# Minibinder design against a DUF2283 domain-containing protein

The target is a DUF2283 domain-containing protein from the DPANN group.

Target sequence: MKTKNLIYNGIGKGVWNYDLKHDILLLKVKNLLYEKSVDIDDYTIHFDPGGLTMGLEIEDASKVLDVSKEALRQISFFRYDILIKGGRIQIKILLLTKSRNKELKLQQDIERVLEQEQTALEVSCSTK

Starting binder sequence: MTFRELEIEFMNILFEQIDEGKVTEEAAEKLERLLEEMGDLKGKNPKEYKYLKKMFKRFVIDQ

Modelled complex:
């Protein structure tokens, strides 16, 4: 099984959007097509037609990340890493944001069993 | 169009809007056509119609 990797560089290949009304944070790879989604807990993983992950969506984001909604409007940097192997998925998220004149570093590290078979992959997405 | 095909098309338009910060005239015309096709589901697949309508409002109208 071949693992596909996205290229990292100092110019962000990722974009993000925070929907304040619905408290939904979207982190995605710019300019990839969408084909399907898989829900895992409060996370939704978006895939492109080739089976490559292209986005990560967090519902109830302020609660899941334990941070104010205002902080989620001021994200300065994100990185996520998704590894799918052996019927398992690992998701690592790093966010840098500001709240009340302080810089906050938010991290998530989650591992779950996949209910559906997915192609093995290792994909990273970052603003830089 | 099927429900699945409509979902894919809507999501790609919404993600393009996030990528680019705008919706082109061509994309807007396609979106209008997708809304008409979504309307065809109303009688045949009312639960799927309701889901697509909520999804559309979440990403396009509030952006």

None of these binders was made or assayed, so all structures and effects on binding are predictions.

## Trial 1: L6A/D62E

Relative to the starting binder, L6A/D62E is expected to enhance affinity. Neither binder position, 6 in helix 1 or 62 in helix 3, holds a steady contact with the target before or after the change. Elsewhere, binder R58 stops resting against target I24. The contacts do not explain the gain, and it cannot be assigned to either mutation. The pair is carried forward as the baseline, the best design so far.

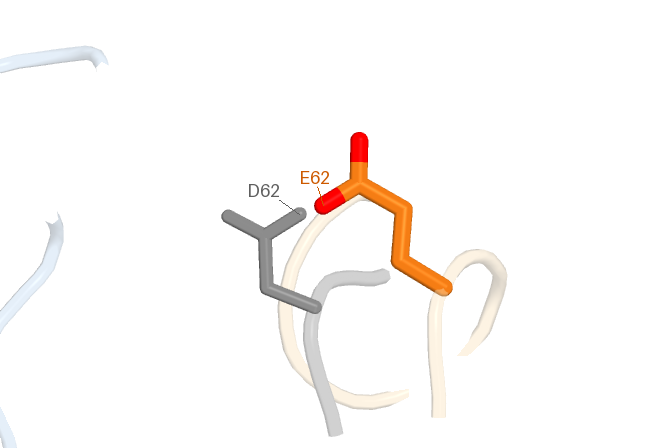
D62E, with the old binder laid onto the new pose and no target residue near enough to draw; close-ups show the old side chain in gray, the new one in orange and target residues in blue. The close-ups each come from a single predicted structure, whose polar contacts are dashed; only those that persist from model to model count as bonds in the text.

## Trial 2: R4M

R4M is expected to reduce affinity. In helix 1, binder R4 forms a salt bridge with target E35 and a hydrogen bond to its backbone. Methionine is long and flexible but has neither a charge nor a side-chain hydrogen bond donor, and it makes no lasting contact here. Losing this polar attachment probably accounts for the decline, and the baseline keeps R4.

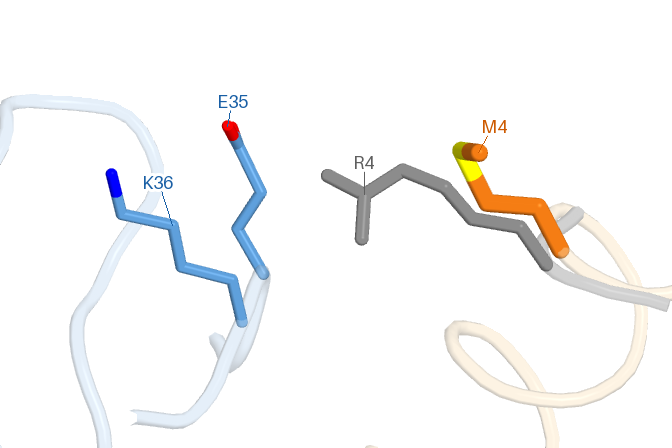
R4M beside target E35 and K36.

## Trial 3: N12S/R58F

With N12S/R58F, affinity is expected to drop sharply, and the binder can no longer be placed on the target with confidence. In the baseline, binder N12 in helix 1 lies against target L33 and Y34 and hydrogen-bonds to the Y34 backbone. Binder R58 in helix 3 hydrogen-bonds to target N17 and both packs and pairs its charge with target D19.

Serine may be too short to reach the backbone, while phenylalanine offers an acidic site no charge or hydrogen bond. Either mutation could be responsible, and neither is kept.

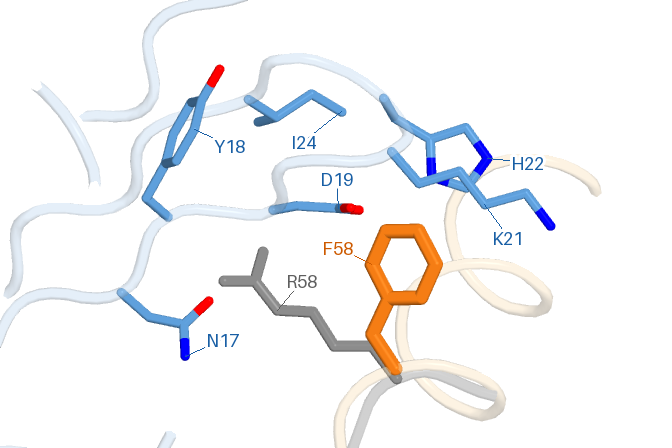
R58F, with the variant laid onto the earlier design's pose, near target N17, D19, K21 and I24.

## Trial 4: F15Y/R58M

A large reduction in affinity is expected for F15Y/R58M, which has no reliable modelled pose. Binder F15 in helix 1 normally nestles among target K28, Y34, H46 and M54, and tyrosine adds a polar hydroxyl to that ring. Meanwhile, methionine at binder position 58 cannot reproduce arginine's bonds to target N17 and D19. Both helices are altered at once, so the effects cannot be separated. The baseline stays.

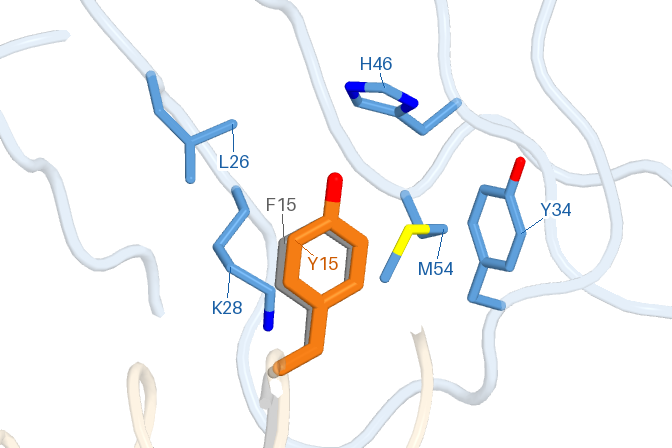
F15Y among target L26, K28, Y34, H46 and M54.

## Trial 5: R58K

R58K alone is expected to reduce affinity. Binder K58 still touches target D19, but the salt bridge to it and the hydrogen bond to target N17 disappear. Arginine's broad guanidinium group can donate hydrogen bonds in several directions, whereas lysine ends in a compact amine. Positive charge alone appears insufficient here, and R58 is retained.

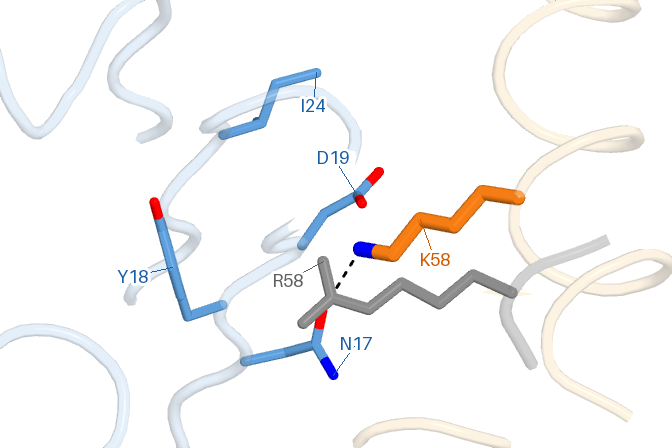
R58K next to target N17, Y18, D19 and I24.

## Trial 6: R4L

Leucine at binder position 4, R4L, is expected to lower affinity. Like methionine, it gives up the salt bridge and backbone hydrogen bond to target E35 and finds no stable contact in return. The two substitutions suggest that this spot rewards polar bonding and has little to offer a hydrophobic side chain. The baseline is unchanged.

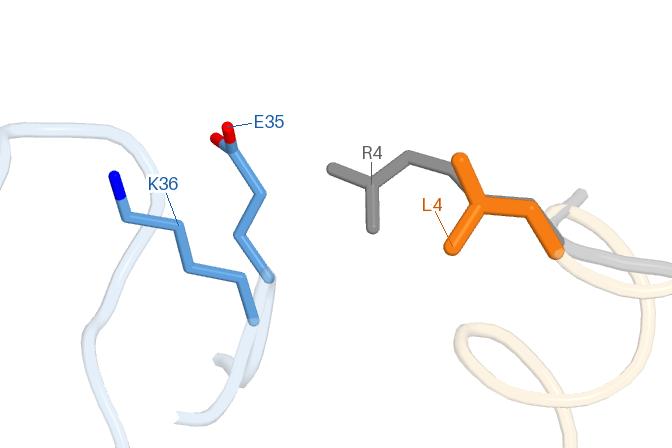
R4L beside target E35 and K36.

## Trial 7: F15I/Y51R

The pair F15I/Y51R is expected to reduce affinity. Binder I15 still reaches target K28 and M54 and picks up L33, but it loses the phenyl ring's contacts with target Y34 and H46. Nearby, binder I18 gains contact with target K28. In helix 3, binder Y51 hydrogen-bonds to target E57, whereas R51 has no steady partner in this variant.

A shorter, branched side chain may fill the site around position 15 less well, but this trial alone cannot say which mutation is costly. The pair is set aside.

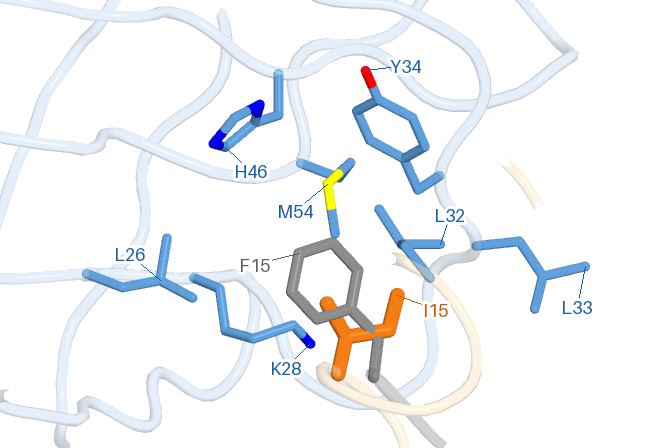
F15I among target K28, L33, Y34, H46 and M54.

## Trial 8: F15E

F15E is expected to reduce affinity greatly, and no dependable pose emerges. The mutation removes the binder ring that packs against target K28, Y34, H46 and M54. Although glutamate could in principle pair with K28, shielding a charge from water among aromatic and aliphatic groups is costly. The site likely depends on nonpolar packing, and F15 stays.

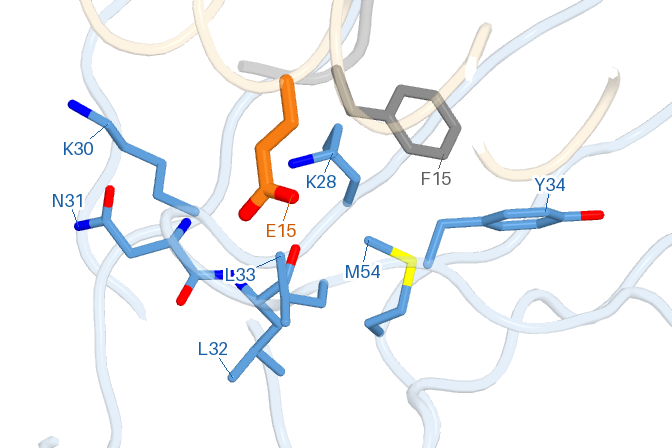
F15E, with the variant laid onto the earlier design's pose, near target K28, L33, Y34 and M54.

## Trial 9: Y51R

On its own, Y51R is expected to enhance affinity. Binder position 51 gives up its hydrogen bond to target E57, and the arginine only grazes target S37, T44 and H46. Such light contacts do not explain the gain, although a positive charge may suit a surface that carries target D39 and E57.

This result also points to F15I as the likely cause of the decline in trial 7. Y51R joins L6A/D62E in the baseline.

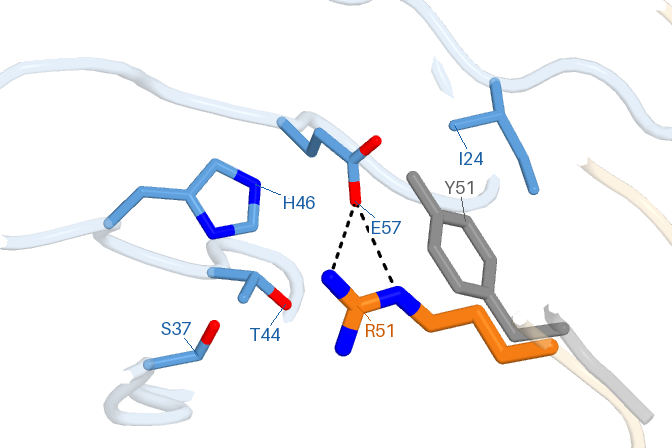
Y51R near target I24, S37, T44, H46 and E57.

## Trial 10: E9A

Affinity is expected to fall steeply with E9A. Neither glutamate nor alanine at this helix 1 position of the binder is in steady contact with the target. Yet the interface changes elsewhere: binder F15 gains target L26 and binder I18 gains target N17, while binder R58 loses its hold on target N17 and D19.

The loss at R58 may contribute, but the contacts do not show how position 9 brings it about. E9 is kept.

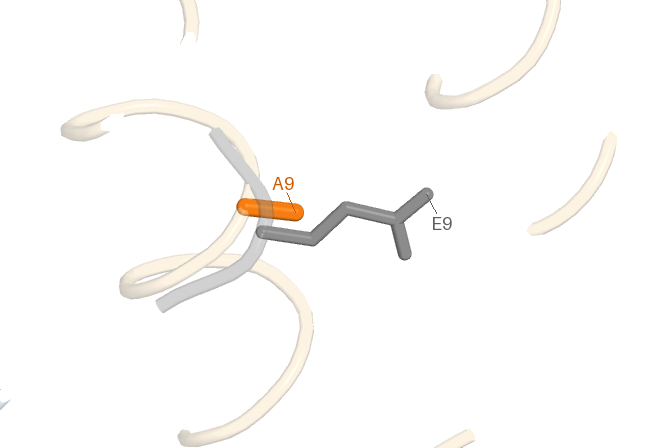
E9A, with no target residue close enough to be shown.

## Trial 11: K42A

K42A is expected to enhance affinity. Binder position 42 lies in helix 2 and has no persistent target contact as either lysine or alanine. Along helix 3, binder K47 now lies against target D39, and binder K54 forms a salt bridge with target E59. Binder R58 loses its hydrogen bond to target N17 and its packing on target D19, though it keeps the salt bridge to the latter.

The benefit is presumably indirect, perhaps because alanine favors helical structure or lets helix 3 settle differently. The baseline becomes L6A/K42A/Y51R/D62E.

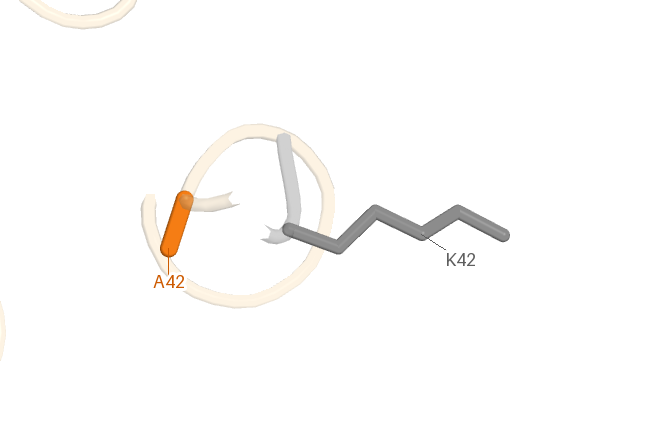
K42A, with the old binder laid onto the new pose and no target residue within drawing distance.

## Trial 12: F15Y

By itself, F15Y is expected to reduce affinity substantially. Binder Y15 keeps the packing against target K28, Y34, H46 and M54 and even adds a hydrogen bond to H46. However, binder I8 loses contact with target E35, and binder K47 no longer packs against target D39. The salt bridge that binder R51 makes with D39 in the current baseline also breaks.

Accommodating the hydroxyl may disturb the surrounding fit by more than its hydrogen bond repays. Together with the isoleucine and glutamate variants, this suggests a site matched to phenylalanine in both shape and polarity. F15 remains.

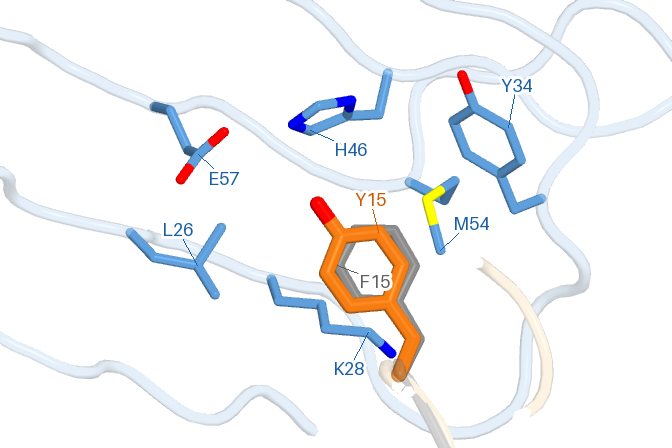
F15Y surrounded by target L26, K28, Y34, H46, M54 and E57.

## Trial 13: R58K/E62P

For R58K/E62P, the expected reduction in affinity is large. In this baseline, binder R58 forms salt bridges with target D19 and E57 and rests on target I24, whereas lysine merely touches D19. Binder E62 packs and forms a salt bridge with target K21, despite sitting near the like charge of target D19. Proline, which tends to disrupt helices, holds no contact there.

The pose shifts, and binder R51 loses its salt bridge to target D39. Either mutation could loosen helix 3, and neither is carried forward.

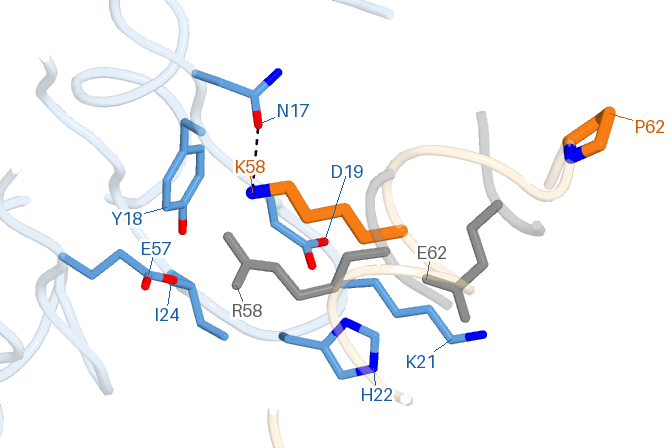
R58K/E62P facing target D19, K21, H22, I24 and E57.

## Trial 14: D19V

D19V in the binder's helix 1 is expected to weaken affinity. The aspartate forms a salt bridge with target K28, lies against target K30 and hydrogen-bonds to the backbone of target N31. Valine preserves only the K30 contact.

Elsewhere, binder F15 gains target L26 and binder E62 moves away from the like charge of target D19, but the K47 packing on target D39 and the K54 salt bridge to target E59 are lost. This lysine-rich stretch of the target probably prefers an acidic partner, so the baseline keeps its aspartate.

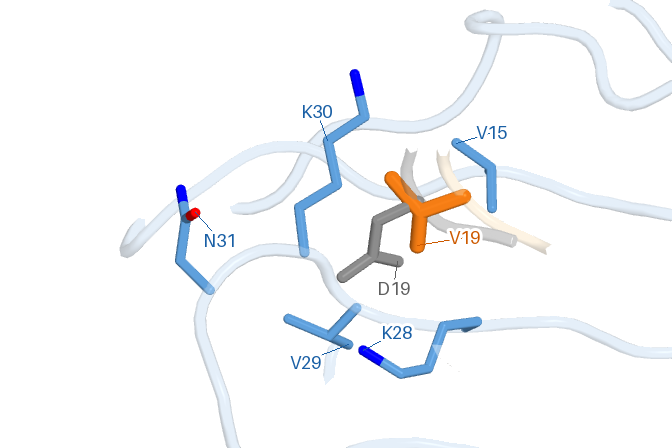
Binder mutation D19V near target V15, K28, K30 and N31.

## Trial 15: F15E

Made on the current baseline, F15E is again expected to cause a large drop in affinity, with no trustworthy pose. The mutations adopted since trial 8 apparently cannot make up for removing the binder's ring from target K28, Y34, H46 and M54. The baseline stands.

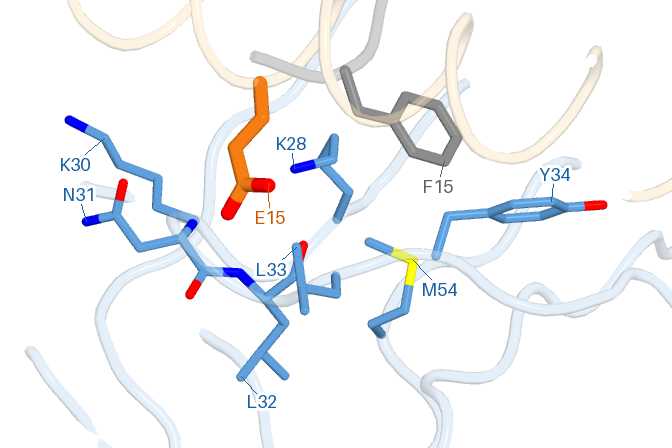
F15E, with the variant superposed on the earlier design's pose, beside target K28, K30, Y34 and M54.

## Trial 16: R58K

Without the accompanying proline, R58K is expected to reduce affinity severely. Binder K58 touches target D19 but loses arginine's salt bridges to target D19 and E57 and its packing on target I24. Binder R51 also loses its salt bridge to target D39, and binder E48 ends up near that acid, while the like-charge approach of binder E62 to target D19 is relieved.

R58K is thus enough for a large predicted loss like that in trial 13. The penalty exceeds the one in trial 5, perhaps because R58 now links the two target acids. Arginine stays.

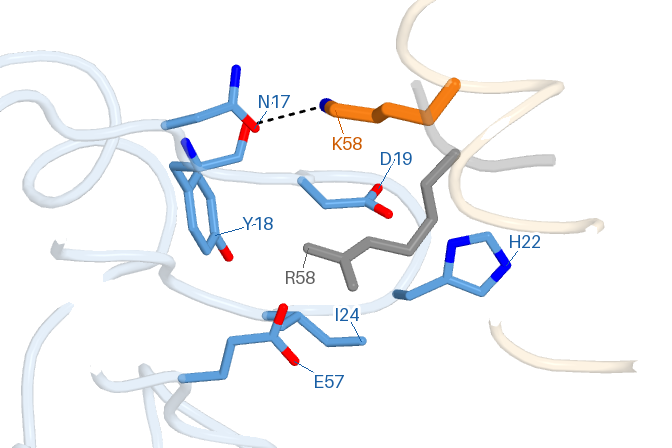
R58K near target N17, D19, I24 and E57.

## Trial 17: E62Y

E62Y is expected to leave affinity about the same. Binder Y62 packs against target K21 and H22, giving up the salt bridge with K21 but also removing a negative charge from beside target D19. These effects may roughly cancel. With no clear advantage for tyrosine, the baseline retains E62.

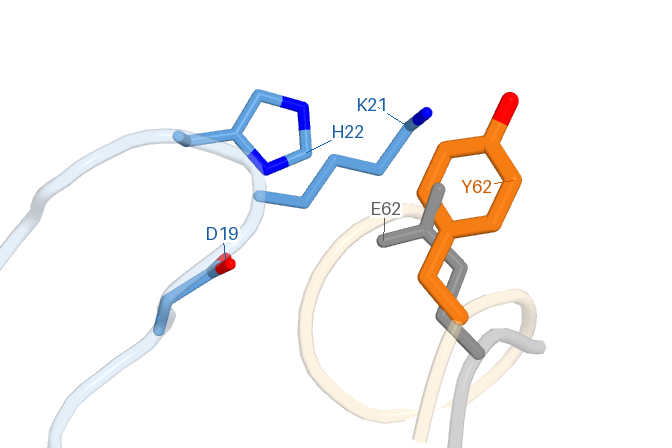
E62Y alongside target D19, K21 and H22.

## Trial 18: I8A/R51E

Lower affinity is expected from I8A/R51E. Binder I8 in helix 1 rests on target E35, whereas alanine only brushes target Y34. Binder R51 pairs with target D39, but glutamate reverses the charge and finds no steady partner.

The R4 salt bridge to target E35, the E7 hydrogen bond to target Y34 and the K47 packing on target D39 also disappear. Both reduced bulk and charge repulsion are plausible causes, and their shares are unknown. Neither mutation is adopted.

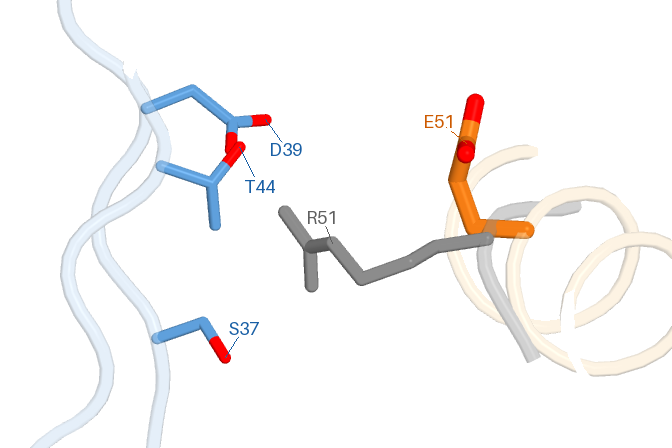
R51E near target S37, D39 and T44.

## Trial 19: K47R

Essentially no change in affinity is expected from K47R. Binder K47 in helix 3 packs against target D39 and forms a salt bridge with it, while arginine makes only glancing contact. That particular bridge may add little, or the retained positive charge may be enough near D39. The baseline keeps K47.

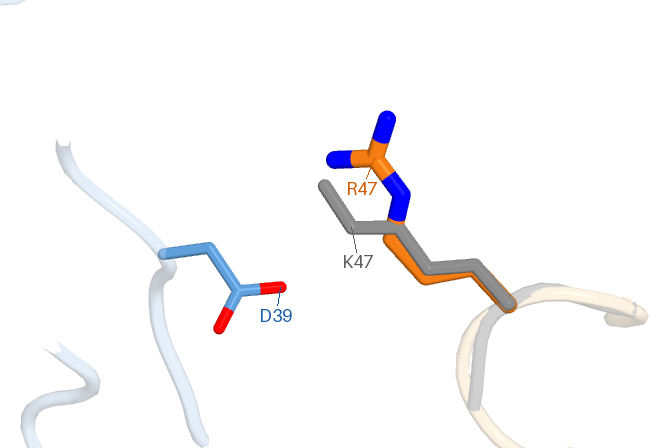
K47R beside target D39.

## Final design

The best design is the baseline reached in trial 11, L6A/K42A/Y51R/D62E. Its interface is modelled with confidence, and it is expected to have much higher affinity than the starting binder.

Final binder sequence: MTFREAEIEFMNILFEQIDEGKVTEEAAEKLERLLEEMGDLAGKNPKEYKRLKKMFKRFVIEQ

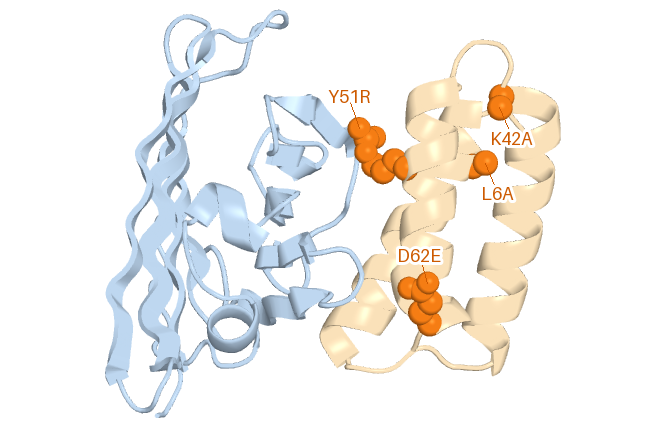
The final complex, with the target in pale blue, the binder in pale orange and side chains that differ from the start as orange spheres.

## What the target wants from a binder

On helix 1, the predictions favor phenylalanine at binder position 15, set among target K28, Y34, H46 and M54. Charged residues flank it: arginine at binder position 4 for target E35, and aspartate at binder position 19 for target K28 and the N31 backbone. Binder E7, I8, M11 and N12 line the target's L33 to E35 segment, and binder I18 rests on target L26, although none of these was varied alone.

On helix 3, the predictions favor basic side chains facing the target's acids. Binder position 58 is best as arginine, bridging target D19 and E57. Binder R51 and K47 face target D39, and binder K54 meets target E59. Position 47 tolerates lysine or arginine, and position 62 tolerates glutamate or tyrosine beside target K21.

The predictions argue against a hydroxyl, a charge or a smaller branched side chain at binder position 15, hydrophobic replacements at 4 and 19, and even the conservative lysine at 58. Binder residues outside the contact surface also need care, since alanine is favored at position 42 but strongly disfavored at position 9.